The target is the Streptomyces immunity protein Imm1, or possibly one domain of it: MSVVWAATALETGWFSGLERHSTVQDLEAHIKALRTGFDQGYLEIRRPDGDLPYLALGFKADRAVLHLFDNSGGVSLRVGDDPAAADAEVEVLIMDELHAFTGDFALFVDRAWSIVHDFAQTGTCGELGDWYEL

The starting design is a 78-residue minibinder: MSREDELYRYAEELMEFLMREYDALVAAGYDPDDIEEVMEELLEEYRASGRMPPLYVIKFELRRRLRKLRREWEEENR

This is the structural model for those sequences.
């Protein structure tokens, strides 16, 4: 299964936006390396068949925020799965800057990865959860 | 309170944001003429649709379009 993605570079810690074409397993390995090496990262993921939809995954420590850029040009935030975190601000990496979000949109990184994996496999994953339109 | 007041405030913030992003994108190696063209296209699209997403979202879209334009140029000049 092929994916197209850009990510924080393991060598520099900077996001260049350079797209890579690989297996999903290569993408997973890159995320794991970012977690081990920098404890934060930012990635943009799409399928090879078009520029949209795509997911933007930003994380720091074990928390993540996920944006969906849909076929109509709309942007949404994935509503978080952890209501206990709803009253806490989280910061995640967006490109090269930490950006604050309310806990309403916080995911655990492993959960965010499972959503990305499902997206890569199905293209839409109609059951990706609840999305808050921006 | 009025929708016009909100749009005016947003327009000021957007212009400051775009000035900063222009400088950052030139520093990142993007062609200034392409940056200006894409910014103008995005503003017209947002104006025509009546939707004004948060500023950091506009940053996403701006960078994505510039990457696509760069890819197309590279493919044409191989």
């Amino acid at each position: 299964m092929s994916v197209v993605w850009a990510a924080t570079a393991l060598e520099t810690g900077w996001f260049s936006g350079l797209e890579r074409h690989s297996t999903v397993q290569d993408l997973e390995a890159h995320i794991k390396a970012l977690r081990t090496g920098f404890d934060q990262g930012y990635l943009e993921i799409r399928r090879p068949d078009g520029d949209l939809p795509y997911l933007a995954l930003g994380f720091k420590a074990d928390r993540a925020v996920l944006h969906l850029f849909d076929n109509s040009g709309g942007v949404s935030l994935r509503v978080g799965d952890d209501p206990a975190a709803a009253d806490a601000e989280v910061e995640v990496l967006i490109m090269d800057e930490l950006h604050a979000f309310t806990g309403d949109f916080a995911l655990f990184v492993d959960r965010a990865w499972s959503i990305v994996h499902d997206f890569a496999q199905t293209g839409t994953c109609g059951e990706l959860g609840d999305w808050y339109e921006l | 309170m009025s929708r016009e007041d909100e749009l005016y405030r947003y327009a000021e913030e957007l212009m400051e944001f775009l000035m900063r992003e222009y400088d950052a994108l030139v520093a990142a190696g993007y062609d200034p003429d392409d940056i200006e063209e894409v910014m103008e296209e995005l503003l017209e699209e947002y104006r025509a649709s009546g939707r004004m997403p948060p500023l950091y979202v506009i940053k996403f879209e701006l960078r994505r379009r510039l990457r696509k334009l760069r890819r197309e140029w590279e493919e044409e000049n191989r």

The site lies mostly on the target's strands and neighbouring loops. It mixes hydrophobic residues, including Tyr42, Phe69, Val75, Ile94 and Met95, with acidic ones, including Glu19, Glu44, Asp51 and Glu97. The binder faces it with its third helix. Every structure and binding effect here is computed, not measured.

## Round 1

What do P54W, R67A and K68D do to affinity? They are predicted to lower it. The binder gives up the side chains that form salt bridges with target Glu44 and Asp51, and Asp68 might repel its former partner. The variant has no reliable pose to check this against.

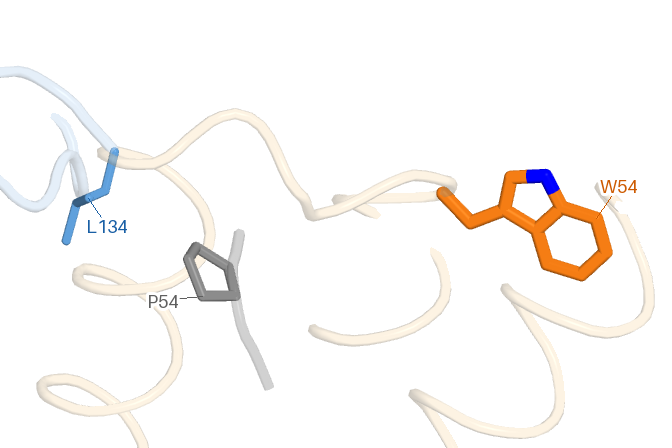
P54W beside target Leu134, overlaid on the earlier pose, with the old side chain gray, the new orange and the target blue. The close-ups each come from a single predicted structure, whose polar contacts are dashed; the discussion ignores those that don't recur across predictions.

## Round 2

Would P54Q, F60L and R67N hurt binding? Yes, they are predicted to. Binder Phe60 rests against target Tyr42, Ala56, His67, Phe69, Ile94 and Met95. Leucine may fit there less well, and Asn67 cannot make a salt bridge, but the new contacts are uncertain.

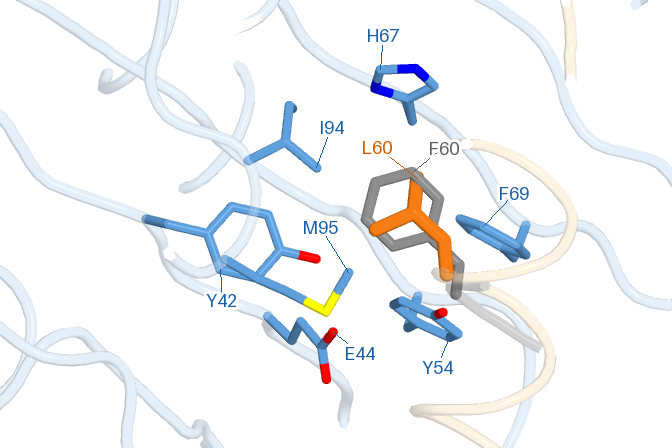
F60L among target Tyr42, His67, Phe69 and Ile94.

## Round 3

After V57F, R63F and R67F, does binding go down? Yes, sharply, in the prediction. Three rings replace binder side chains that meet target Val75, Met95 and Glu44. Crowding and lost charge are plausible causes, though no dependable pose emerges.

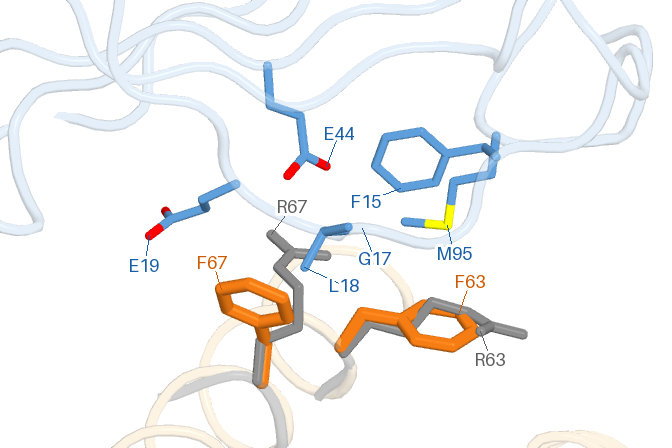
R67F and R63F near target Phe15, Glu44 and Met95, overlaid on the earlier pose.

## Round 4

What happens to affinity with Y30F, R63Y and H replacing Arg71 (R71H)? It is predicted to rise. Binder position 30 makes no steady target contact either way, and Tyr63 keeps the packing on target Met95. His71 trades salt bridges with target Glu19 and Asp51 for packing on Gly17 and Leu18, and removes a positive charge near target Arg46, possibly easing repulsion.

Elsewhere, binder Arg51 gains a hydrogen bond to the target's Ser72 backbone, and binder Arg64 pairs with target Glu44. No substitution can take sole credit, and all three carry forward.

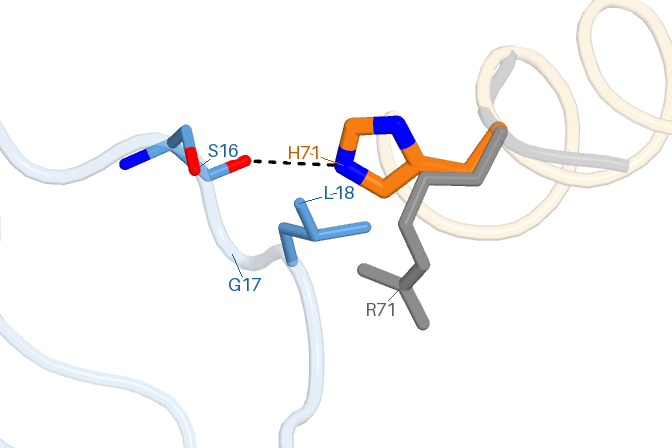
R71H beside target Ser16, Gly17 and Leu18, with the old binder overlaid on the new pose.

## Round 5

Would R51N, R64E and K68N weaken binding? Yes, that is the prediction. The binder loses its hydrogen bonds to the backbone of target Ser72 and Gly73, and its salt bridges to Glu44 and Asp51. Glu64 only grazes target Tyr54. This acidic patch seems to prefer positive partners.

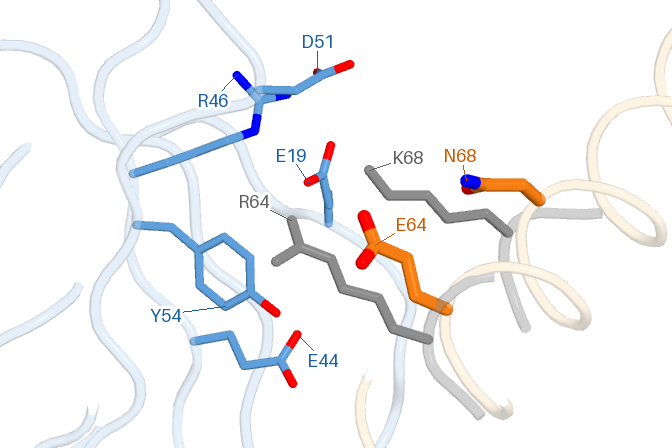
R64E and K68N near target Glu44, Arg46, Asp51 and Tyr54.

## Round 6

Does binding fall after Y56N and H71E? Yes, a large fall is predicted, with no trustworthy pose. Binder Tyr56 hydrogen-bonds to target His67 and packs against His67, His99 and Phe101, a span asparagine probably cannot cover. Glu71 also brings negative charge toward an acidic region.

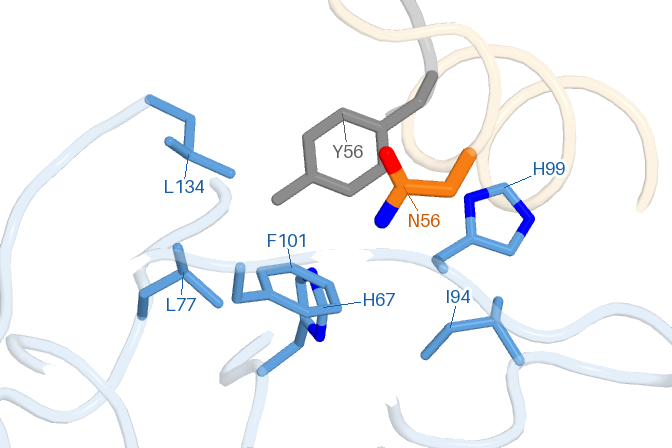
Y56N near target His67, His99 and Phe101.

## Round 7

What do P53E, V57T and R64T do to affinity? They lower predicted affinity greatly. Threonine puts a polar group where binder Val57 meets target Val75, and at position 64 it cannot form the salt bridge to target Glu44. Either might matter, but the variant's placement is unresolved.

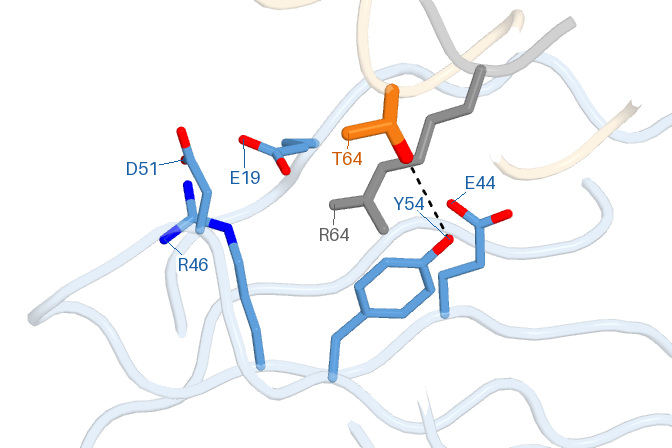
R64T near target Glu44, Asp51 and Tyr54.

## Round 8

Would P53F, P54V and Y56L hurt? Yes, badly, according to the prediction, which finds no convincing pose. Leucine lacks the hydroxyl and ring that binder Tyr56 offers target His67. Replacing both prolines may also loosen the binder loop beside target Leu134.

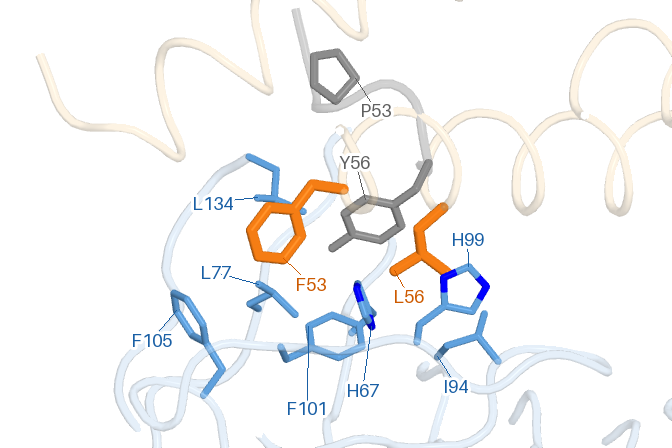
Y56L and P53F near target His67, Phe101 and Leu134.

## Round 9

After R51A, P54G and R64N, is binding weaker? Yes, it is expected to be far weaker. The binder loses the side chains that meet target Ser72, Leu134 and Glu44, and glycine may make its loop floppier. Without a credible pose, these effects stay speculative.

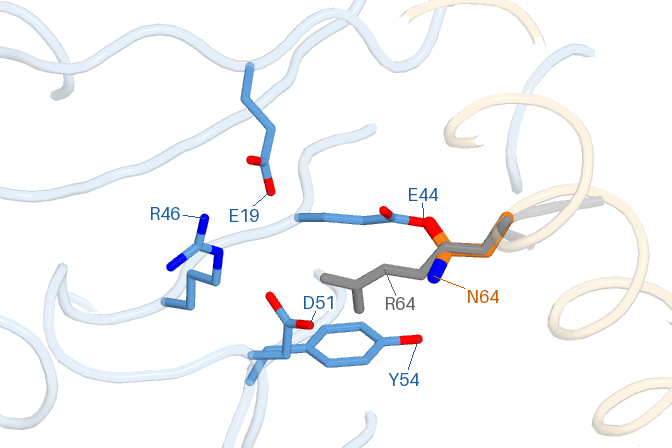
R64N near target Glu44, Asp51 and Tyr54, overlaid on the earlier pose.

## Round 10

How does affinity respond to R51K, P53Y and Y56S? The computed affinity drops steeply, and the pose is uncertain. Lysine keeps the charge of binder Arg51 but has fewer hydrogen-bond donors for the target's backbone. Serine keeps a hydroxyl at binder position 56, probably too far from target His67.

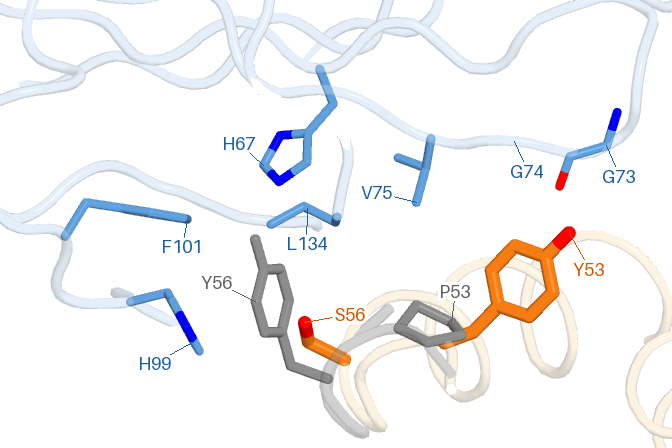
Y56S and P53Y near target His67, Val75 and Phe101, overlaid on the earlier pose.

## Round 11

Would K68R and H71R hurt binding? No, they should help, by the prediction. Binder Arg68 keeps the salt bridge to target Asp51, while Arg71 only brushes target Gly17 and Glu19. Binder Pro53 now packs against target Leu134, and binder Arg64 gains a hydrogen bond to the target's Asp51 backbone.

These nearby gains may matter, since the changed residues' own contacts explain little. Both substitutions join the best design so far.

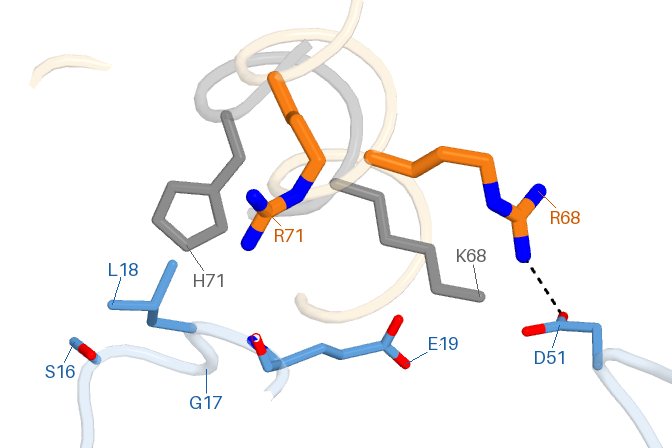
H71R and K68R near target Gly17, Glu19 and Asp51.

## Round 12

Does binding decline with R51Q, Y56W and R64D? Yes, a steep decline is predicted, and no pose is well supported. Binder Arg64 pairs with both target Glu44 and Asp51, which aspartate would probably repel. Tryptophan may also be too bulky beside target His67.

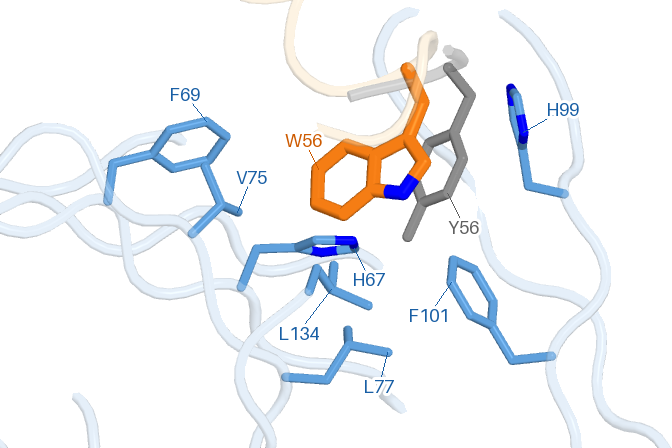
Y56W near target His67, His99 and Phe101, overlaid on the earlier pose.

## Round 13

What do F60H and R68F do to affinity? They reduce it in the prediction. Binder His60 makes hydrogen bonds to target Tyr42, Glu44 and Tyr54, but gives up packing on Tyr42, Ala56, His67 and Ile94. Phe68 loses the salt bridge to target Asp51. The new hydrogen bonds apparently do not repay these losses.

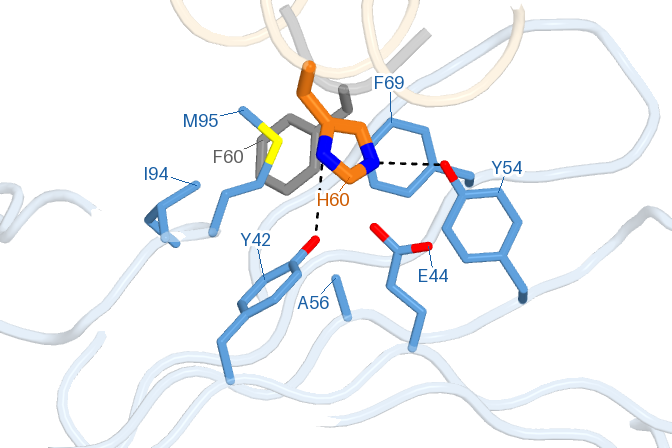
F60H among target Tyr42, Glu44, Tyr54 and Phe69.

## Round 14

Would Y63Q, R67K and R71K harm binding? Yes, they are expected to. Binder Gln63 still touches target Met95, but Lys67 leaves target Phe15, Gly17 and Glu44 to pair with Asp96. Lys71 lies against target Ser16 and Leu18, and binder Phe60 loses target His67. Keeping the charges evidently need not keep the geometry.

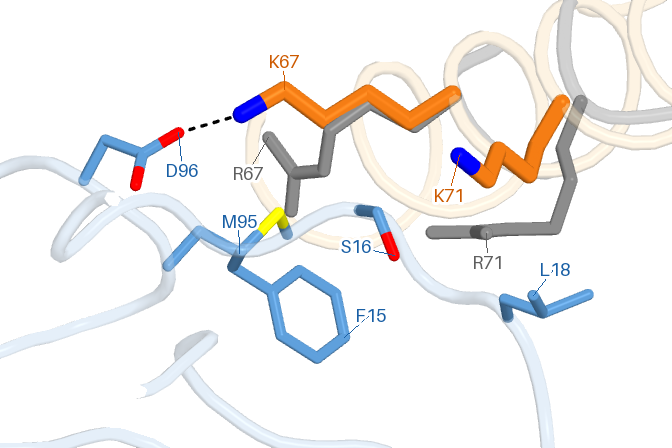
R67K and R71K near target Ser16, Leu18 and Asp96, with the old binder overlaid on the new pose.

## Round 15

After P54M, Y56H and R67V, does binding go down? Yes, by a wide predicted margin. Histidine is shorter than binder Tyr56 and may not span target His67, His99 and Phe101, while Val67 cannot pair with target Glu44. The pose is too doubtful to confirm either idea.

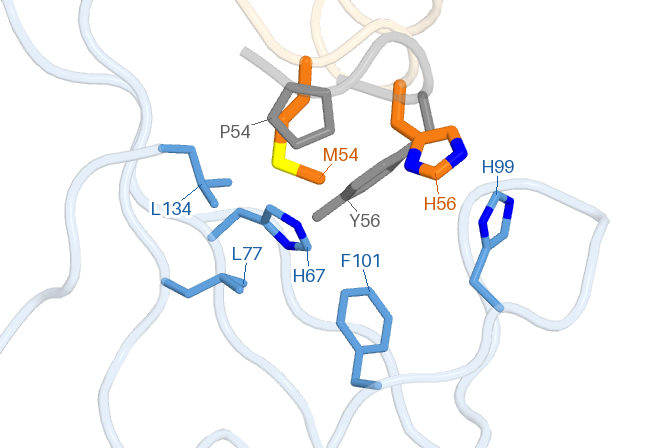
Y56H and P54M near target His67, Phe101 and Leu134, overlaid on the earlier pose.

## Round 16

Where do K59R, F60Y and R68Q take affinity? Far lower, the prediction says. Binder Arg59 keeps the salt bridge to target Glu97 but loses packing on Met95. Tyr60 loses target His67, perhaps because its hydroxyl fits poorly, and Gln68 loses target Asp51. The bonds from binder Arg51 to the target's Ser72 backbone and from binder Arg64 to target Glu44 also disappear.

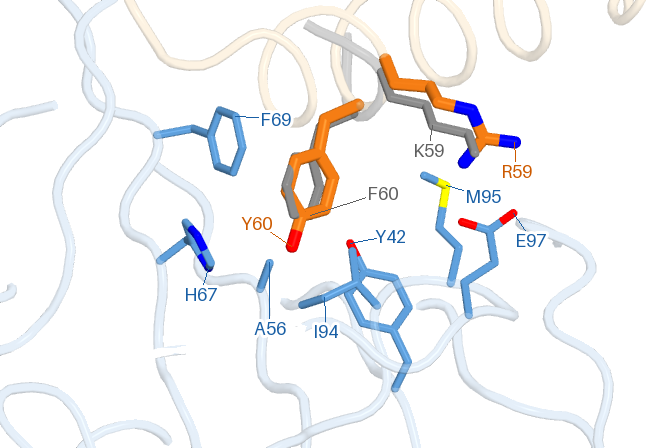
F60Y and K59R near target His67, Phe69, Met95 and Glu97.

## Round 17

Would P54Y, V57M and R64H hurt? Yes, they are predicted to hurt greatly, leaving no clear pose. Histidine is shorter than binder Arg64 and usually neutral, so it is probably a poor partner for target Glu44 and Asp51. The other two add bulk beside target Leu134 and Val75.

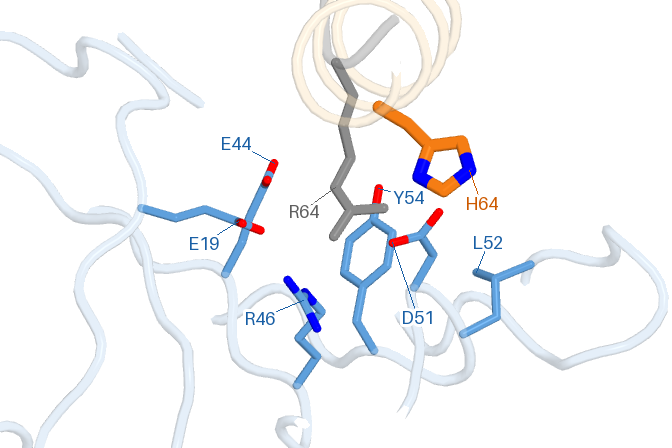
R64H near target Glu44, Asp51 and Tyr54.

## Round 18

Does binding fall after V57A, F60M and R68K? No, predicted binding rises greatly instead. Binder Ala57 still touches target Val75, Met60 keeps target Tyr42, His67, Phe69 and Ile94 while losing Ala56, and Lys68 both pairs with and packs against target Asp51. Binder Pro53, Glu61 and Arg71 gain packing on target Val75, Phe69 and Glu19, respectively.

A smaller residue at 57 and a flexible one at 60 may let the helix settle better, though neither is tested alone. All three carry forward.

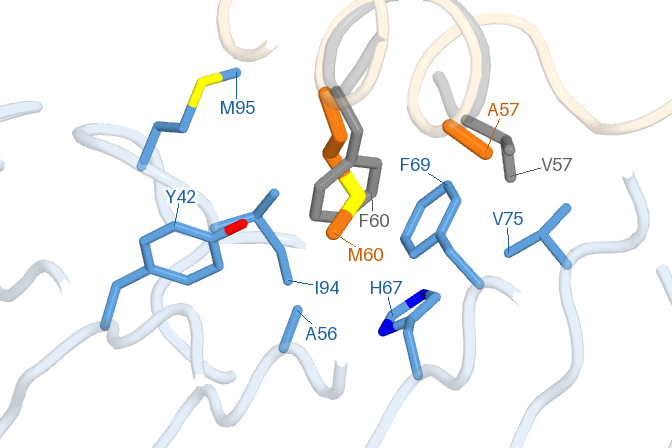
F60M and V57A among target Tyr42, His67, Phe69, Val75 and Ile94.

## Round 19

What do K59Y and K68Y do to affinity? They are predicted to lower it sharply. Binder Tyr59 keeps packing on target Met95, and Tyr68 gains hydrogen bonds to target Glu19 and Arg46. However, the salt bridges to target Glu97 and Asp51 vanish, as does binder Arg71's hydrogen bond to the target's Gly17 backbone. These losses seem to outweigh the gains, even with binder Arg67 pairing with target Glu44.

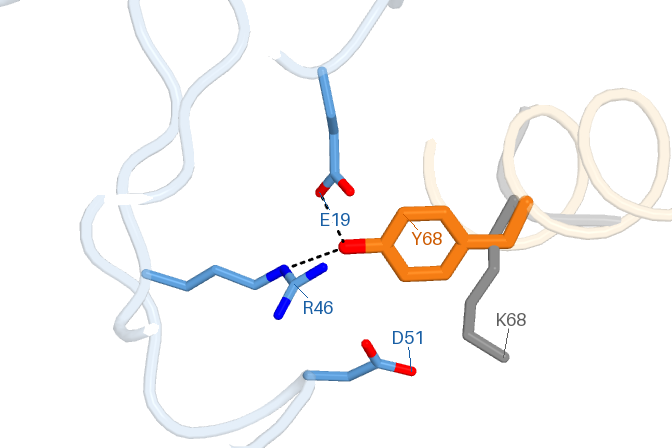
K68Y near target Glu19, Arg46 and Asp51.

## What this target wants

The best design overall comes from round 18: MSREDELYRYAEELMEFLMREYDALVAAGFDPDDIEEVMEELLEEYRASGRMPPLYAIKMELYRRLRKLRREWEEENR

It differs from the start by Y30F, V57A, F60M and R63Y, and is predicted to bind far better, with a confidently modelled interface.

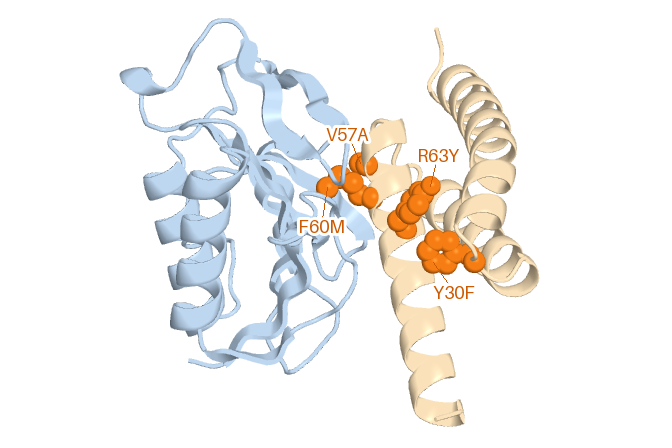
The final complex, with the target pale blue, the binder pale orange and side chains that differ from the start as orange spheres.

Because substitutions come in groups, each preference is an inference. At the centre, the predictions favor binder Tyr56 against target His67, His99 and Phe101; every variant replacing it fares far worse. They favor a small nonpolar residue at 57 against target Val75, methionine at 60 against target Tyr42, Phe69 and Ile94, and tyrosine at 63 on target Met95.

Around this core, they favor long, positive side chains: binder Lys59 for target Glu97, Arg64 for Glu44, Lys68 for Asp51 and Arg71 for Glu19, with Arg67 lying on target Phe15. In the binder's loop, they favor Arg51 reaching target Ser72 and Glu133, and prolines at 53 and 54 against target Val75 and Leu134.

The predictions argue against bulk at binder position 57, polar rings at 60, acids facing the acidic patch, and trading the salt bridges at 59, 64 and 68 for neutral contacts.